# Reshaping a nanobody against a ubiquitin Mut7-C domain-containing protein

The surface this nanobody covered combined the ends of two helices, a neighbouring strand and nearby loops, with hydrophobic side chains lying among charged ones. It belonged to a ubiquitin Mut7-C domain-containing protein from a marine sediment metagenome.

Target sequence: MKIKVHLFGKLKELFQEEKSGDSYCIVINAKHQDTIQDVIKKIGISPKEISHAFLNHQYSSLDRKAKDKARLALFGRDMALIYGQYFPKIKD

Starting nanobody: QVQLVESGGGLVQAGGSLRLSCAASGFTYRPLIKAWYRQAPGKEREWVAAIYIVGSRIKYADSVKGRFTISRDNAKNTVYLQMNSLKPEDTAVYYCYVLGTDEYWGQGTQVTVSA

The predicted pose of the binder on its target:
């Protein structure tokens, strides 16, 4: 299954040379059983580097299952105060 | 067809050095990440070092930082892992990993570090 991963803050700096735009998007394939945590491991990001994750615009725990054709937004700890306070967290 | 061919493993004494190579072929797109993982007997496969291709960022696991160096040769589509100051704890099968849209793994090369 195919997932669009949007990387914000310091996380996007891994994938680009210059600090530009609000986010950086990559597309990867995930296995049917993969969680958000499994996805971030594929791209070399430790769960400890993640402040917040949104799956299809829903604030989500990392143990939530990835969905086919989903949008996954990942925010680094440098952005914690901006987003996490305003949204209820979804768990599978 | 994507192929990853690893080389450079072997037996070495503690304090010694080895250089692993991974030659990649069959990619039709630029990869996002090239990396090395390892798996010791009875343990889960663990990340060792990675290069993020577009930004040229490099990350190391804490256990190898300062001893291992990942590098690449884009003309040869090859990634290297220079392993210095080897310890018995570094004994493992080392796997080449490439992430494009899909993940690709090499067959692995054995590294054995004797006391």
């Amino acid at each position: 299954m195919k997932i669009k991963v949007h990387l914000f803050g310091k996380l996007k700096e891994l994938f680009q040379e210059e600090k530009s735009g609000d986010s950086y998007c990559i597309v990867i394939n995930a296995k049917h059983q993969d969680t958000i945590q499994d996805v971030i491991k594929k791209i070399g990001i430790s769960p400890k580097e993640i402040s917040h994750a949104f799956l299809n615009h829903q604030y989500s725990s990392l143990d939530r299952k990835a969905k086919d054709k989903a949008r996954l937004a990942l925010f680094g700890r440098d952005m914690a105060l901006i987003y996490g306070q305003y949204f209820p967290k979804i768990k599978d | 067809q994507v192929q990853l061919v690893e080389s450079g493993g072997g037996l070495v004494q503690a304090g010694g050095s080895l250089r692993l190579s991974c030659a990649a072929s069959g990619f039709t797109y630029r990869p996002l990440i090239k990396a090395w993982y390892r798996q010791a007997p009875g343990k889960e496969r663990e990340w060792v070092a990675a290069i993020y291709i577009v930004g040229s960022r490099i990350k190391y696991a804490d256990s190898v930082k300062g001893r291992f160096t990942i590098s690449r040769d884009n003309a040869k589509n090859t990634v290297y892992l220079q392993m210095n100051s080897l310890k018995p704890e570094d004994t493992a099968v080392y796997y080449c990993y490439v992430l494009g849209t899909d993940e690709y793994w090499g067959q692995g090369t054995q590294v054995t570090v004797s006391a």

All structures and binding effects here came from prediction, not laboratory experiment. Each candidate was built on the working design, the best so far. Substituted residues are the nanobody's, and the residues they touched are the target's. Numbering runs sequentially along each chain.

## Arginine in place of Val54, isoleucine in place of Thr101

Val54 in CDR2 grazed Phe15 and Glu17. Thr101 in CDR3 lay against Ile28 and Asn29, sharing a backbone hydrogen bond with the latter. Relative to the starting design, the pair was predicted to favor complex formation, and it became the working design.

Ile101 kept those contacts, perhaps suiting hydrophobic Ile28 better. Arg54 remained peripheral, while the nanobody's Arg30 gained a salt bridge to Glu17.

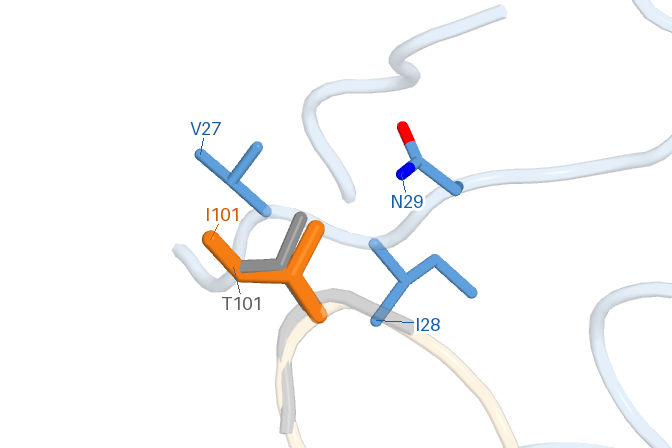
Isoleucine (orange) in place of Thr101 (gray), beside target Val27, Ile28 and Asn29 (blue). In every panel, a dashed line is a polar contact in that particular model; the text counts only contacts that most of the models share.

## Glutamine in place of Gly100, leucine in place of Glu103

In CDR3, Gly100 skimmed Val27 and Ile28, and Glu103 formed a salt bridge with Lys42. Introduced into the working design, these substitutions produced a predicted loss in binding.

Gln100 added no contacts. Leu103 still met Lys42 but could not pair with its charge, the likely cost.

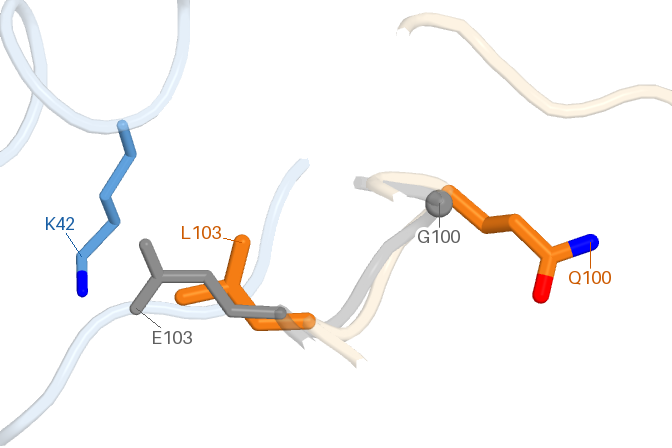
Glutamine in place of Gly100 and leucine in place of Glu103, with target Lys42.

## Tryptophan in place of Tyr52

Tyr52 in CDR2 rested on Leu14 and Phe15 and hydrogen-bonded to the backbone of Ile43 and Gly44. With tryptophan there, affinity was expected to decrease.

Trp52 packed more widely but lost the Gly44 bond. The nanobody's Lys59 lost its links to Gly44 and Glu49, and its Tyr97 a bond to Lys42. The larger ring probably disturbed this polar network.

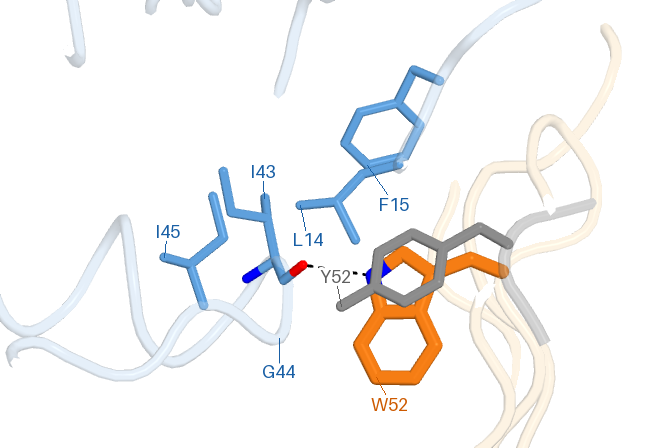
Tryptophan in place of Tyr52, with target Leu14, Phe15, Ile43 and Gly44.

## Tyrosine in place of Leu99

Leu99 in CDR3 nestled against Ile28 and Ile43. Compared with the working design, tyrosine seemed in the model to strongly disfavor complex formation.

No reliable binding arrangement emerged. A long, hydroxyl-tipped ring may not have fitted against the two isoleucines.

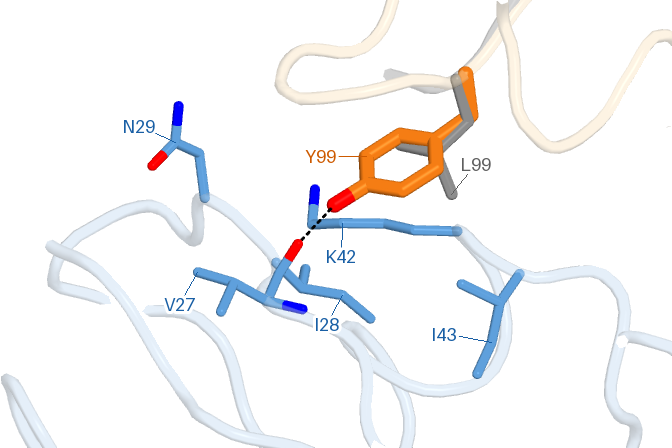
Tyrosine in place of Leu99, with target Ile28, Lys42 and Ile43.

## Aspartate in place of Gly55, serine in place of Arg57

In CDR2, Gly55 brushed Leu14, Phe15 and Gln16, while Arg57 lay on Leu14 and bonded to the Glu13 backbone. Together, the substitutions produced a large loss in computed binding.

The model could not place this candidate with confidence. Shortening residue 57, or adding negative charge near the target's glutamates, might have been responsible.

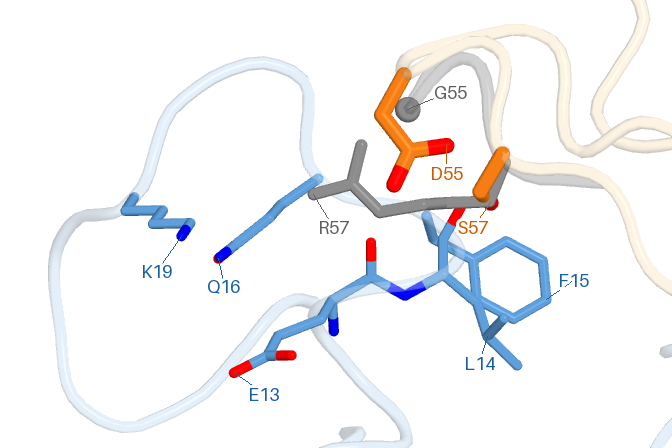
Aspartate in place of Gly55 and serine in place of Arg57, laid onto the earlier design's pose near target Glu13, Leu14 and Phe15.

## Tyrosine in place of Leu32

Leu32 in CDR1 touched Ile26. With tyrosine in its place, affinity was expected to increase, and the substitution was carried forward.

Tyr32 spanned Ile26 and Ile28 and hydrogen-bonded to the Val27 backbone. Tyrosine probably suited this strand by offering both a ring for its hydrophobic side chains and a hydroxyl for its backbone.

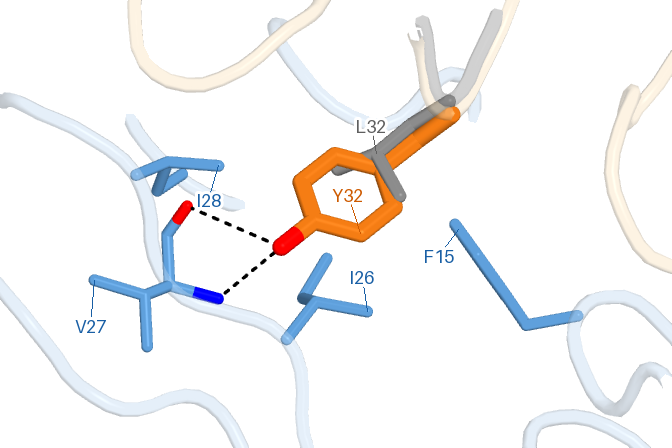
Tyrosine in place of Leu32, with target Ile26, Val27 and Ile28.

## Phenylalanine in place of Gly55, tyrosine in place of Leu99

Gly55 lay lightly against Phe15, Gln16 and Glu17, and Leu99 against Ile28 and Ile43. Relative to the working design, the two rings were predicted to strongly disfavor complex formation.

The complex had no dependable arrangement. Tyr99 alone had already had that effect, so little could be learned about Phe55.

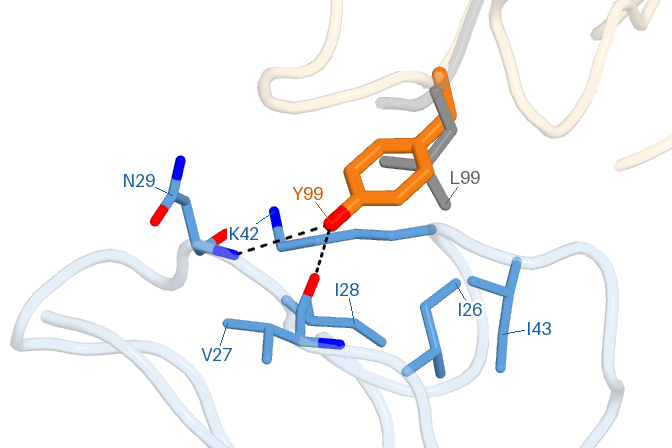
Tyrosine in place of Leu99, with target Ile26, Ile28 and Ile43.

## Methionine in place of Leu99, valine in place of Ile101

Leu99 contacted Ile28 and Ile43, while Ile101 covered Ile28 and Asn29. Introduced together, the replacements produced a loss in modelled binding.

Met99 traded Ile43 for Lys42. Val101 kept the backbone bond but no longer packed against Asn29. Either loss of packing could have mattered.

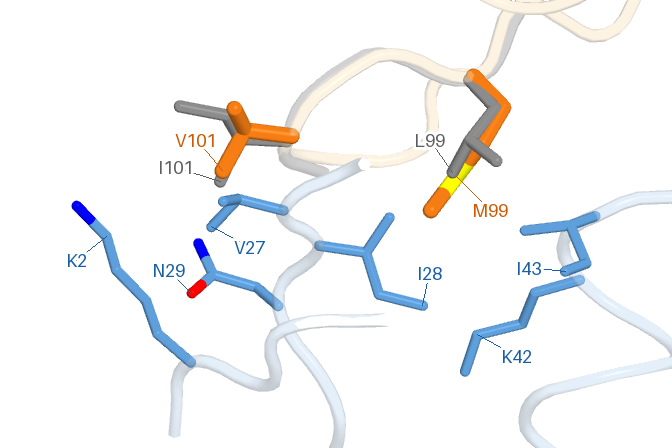
Methionine in place of Leu99 and valine in place of Ile101, with target Ile28, Asn29, Lys42 and Ile43.

## Serine in place of Arg54, threonine in place of Ile101

Arg54 hovered near Phe15, Gln16, Glu17 and Tyr24, and Ile101 still covered Ile28 and Asn29. With these substitutions, affinity was expected to fall.

Ser54 settled against Glu17, and nearby contacts shifted. Like valine, Thr101 gave up packing on Asn29, suggesting that this position preferred more bulk, though neither had been tested alone.

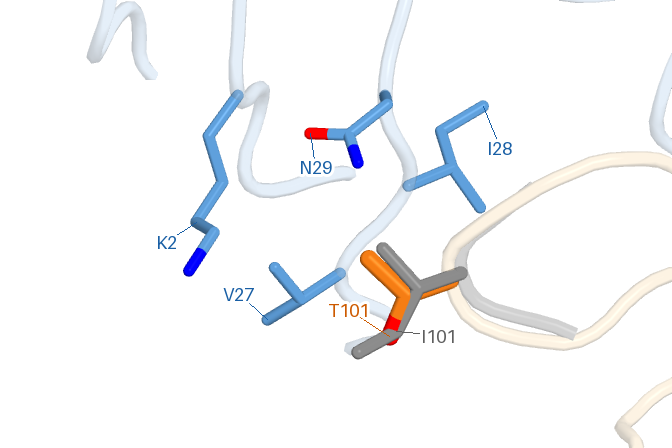
Threonine in place of Ile101, with target Val27, Ile28 and Asn29.

## Tyrosine in place of Asp102, tryptophan in place of Glu103

Asp102 in CDR3 hydrogen-bonded to Asn29, and Glu103 paired with Lys42. Against the working design, the aromatic pair seemed in the model to disfavor complex formation.

Tyr102 stayed against Asn29, and Trp103 spread over Asn29, Ala30, Lys31 and Lys42. The added packing apparently could not repay the lost hydrogen bond and salt bridge.

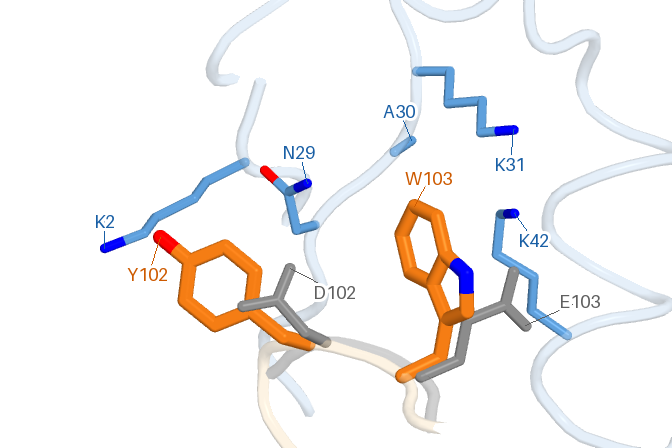
Tyrosine in place of Asp102 and tryptophan in place of Glu103, with target Asn29, Lys31 and Lys42.

## Leucine in place of Ile33, threonine in place of Gly55

Ile33 in CDR1 touched Phe15 and Ile43, while Gly55 made only glancing contact with Phe15, Gln16 and Glu17. In the working design, the pair produced a predicted gain in binding and was kept.

Leu33 retained only Ile43. Thr55 packed along Leu14 through Glu17 and bonded to the Leu14 backbone, while the nanobody's Arg57 regained its Glu13 bond. Threonine's new contacts were the likelier cause, although the pair was never separated.

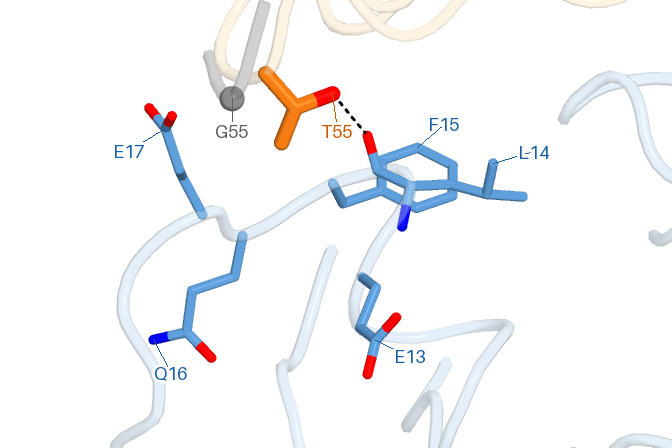
Threonine in place of Gly55, with target Leu14, Phe15, Gln16 and Glu17.

## Lysine in place of Arg57

Arg57 lay across Glu13 and Leu14, bonding to the Glu13 backbone. With lysine, affinity was expected to stay about the same, so arginine remained.

Lys57 kept the packing without the bond, suggesting that a long, positive side chain was sufficient.

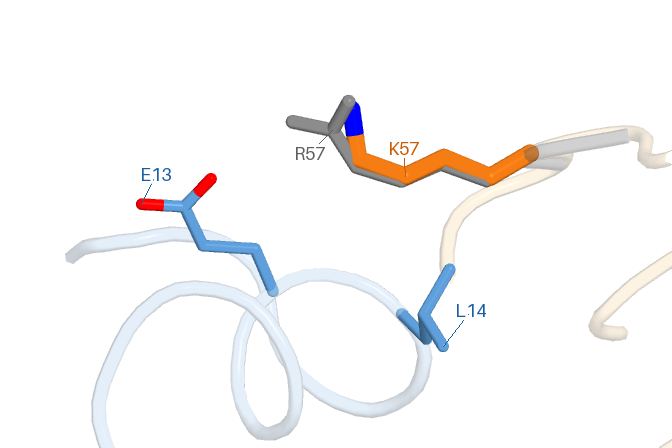
Lysine in place of Arg57, with target Glu13 and Leu14.

## Glutamate in place of Arg30, phenylalanine in place of Ile101

Arg30 in CDR1 by now had no lasting target contact, while Ile101 lay on Ile28 and Asn29. Relative to the working design, this candidate was predicted to favor complex formation, and both substitutions were adopted.

Phe101 preserved the backbone bond and extended its packing to Lys2 and Val27, although the nanobody's Asp102 stopped packing on Asn29. Glu30 made no stable contact, so the broader ring was the more plausible contributor.

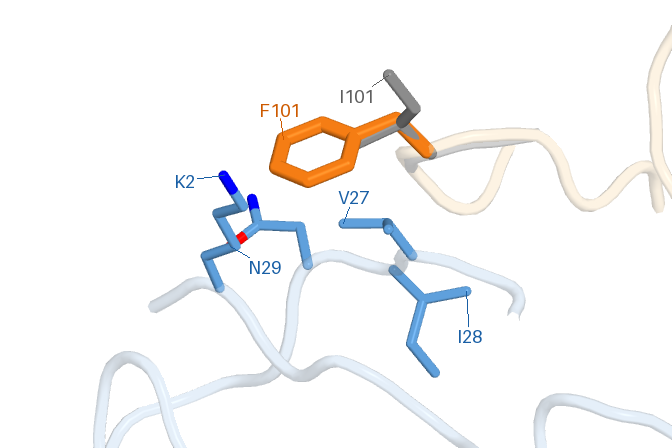
Phenylalanine in place of Ile101, with target Lys2, Val27, Ile28 and Asn29.

## Glycine in place of Tyr52, aspartate in place of Gly100

Tyr52 linked Leu14 and Phe15 to the Ile43 and Gly44 backbone, whereas Gly100 only skirted Val27 and Ile28. Introduced into the working design, the pair produced a large predicted loss in binding.

Gly52 scarcely reached Leu14, Asp100 added nothing, and the nanobody's Phe101 lost its packing on Ile28 and Asn29. Removing the tyrosine probably hollowed out the interface.

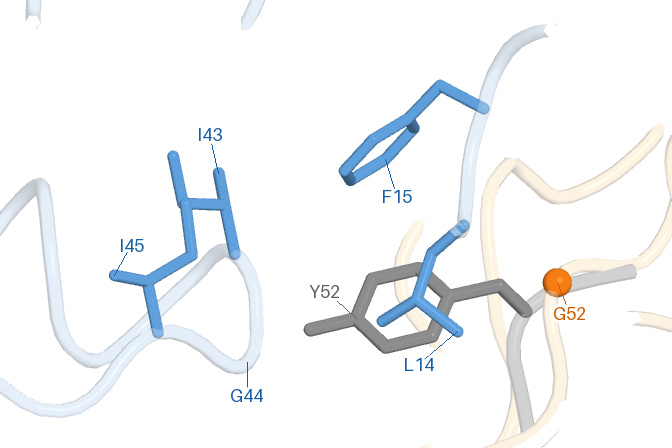
Glycine in place of Tyr52, with target Leu14, Phe15, Ile43 and Gly44.

## Asparagine in place of Tyr32, arginine in place of Leu99

Tyr32 covered Phe15, Ile26 and Ile28 and bonded to Val27, while Leu99 met Ile28 and Ile43. With both replaced, affinity was expected to drop sharply.

No trustworthy complex was modelled. Putting polar and charged groups against a hydrophobic patch was the likely problem.

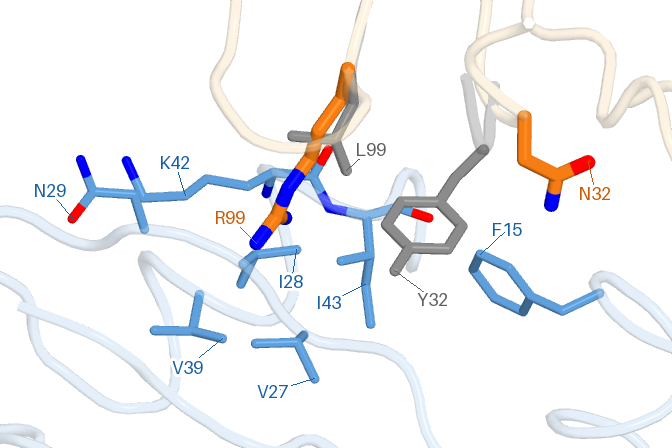
Asparagine in place of Tyr32 and arginine in place of Leu99, laid onto the earlier design's pose near target Phe15, Ile28 and Ile43.

## Tyrosine in place of Leu33, alanine in place of Tyr52

Leu33 touched Ile43, and Tyr52 held its packing and two backbone bonds. Compared with the working design, this pair seemed in the model to strongly disfavor complex formation.

Tyr33 reached Phe15 and bonded to the backbone of Lys42, Ile43 and Gly44, while Ala52 kept only its packing. The nanobody's Tyr32, Thr55 and Lys59 each lost a contact. The relocated tyrosine apparently could not stand in for the original, though the contacts did not explain so large a drop.

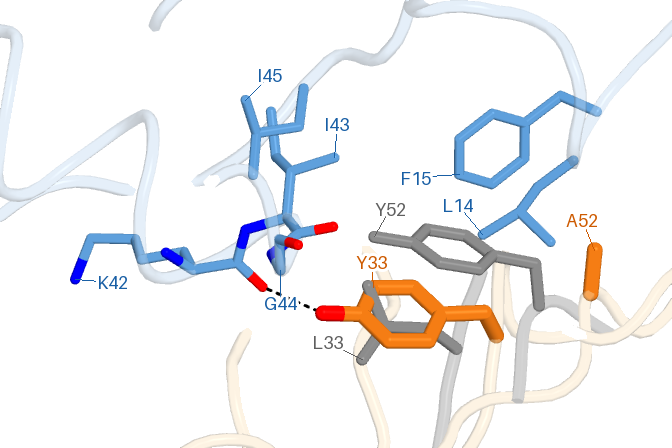
Tyrosine in place of Leu33 and alanine in place of Tyr52, with target Phe15, Lys42, Ile43 and Gly44.

## The design and its target

The best design carried Glu30, Tyr32, Leu33, Arg54, Thr55 and Phe101. It was predicted to bind far better than the starting nanobody, with a confidently modelled interface.

Final sequence: QVQLVESGGGLVQAGGSLRLSCAASGFTYEPYLKAWYRQAPGKEREWVAAIYIRTSRIKYADSVKGRFTISRDNAKNTVYLQMNSLKPEDTAVYYCYVLGFDEYWGQGTQVTVSA

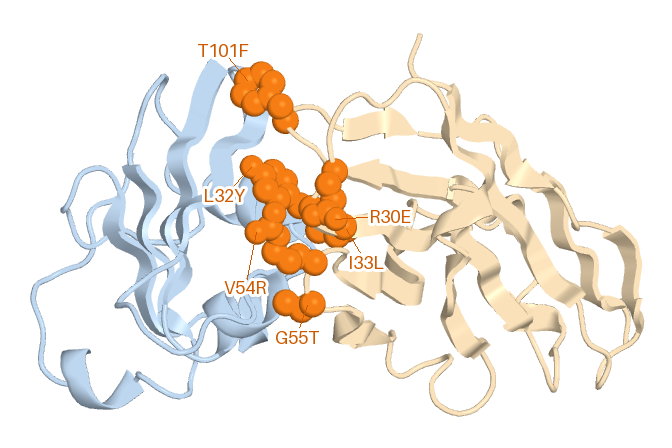
The final complex, with the target pale blue, the nanobody pale orange and side chains differing from the start as orange spheres.

The predictions favored covering the target's Leu14, Phe15, Ile26, Ile28 and Ile43 while hydrogen-bonding to the adjacent backbone. The nanobody's tyrosines at 32 and 52 did both, and leucine fitted best among the residues tried at 99. Paired substitutions pointed, less firmly, to a large hydrophobic side chain at 101 and a small hydroxyl-bearing one at 55.

Around this core, the predictions favored a long, positive residue at 57 and keeping the polar links from the nanobody's Lys59, Tyr97, Asp102 and Glu103 to the target's Glu49, Lys42 and Asn29. They argued against enlarging or shrinking Tyr52, placing tyrosine or a charge at 99, and trading salt bridges or hydrogen bonds for bulk alone.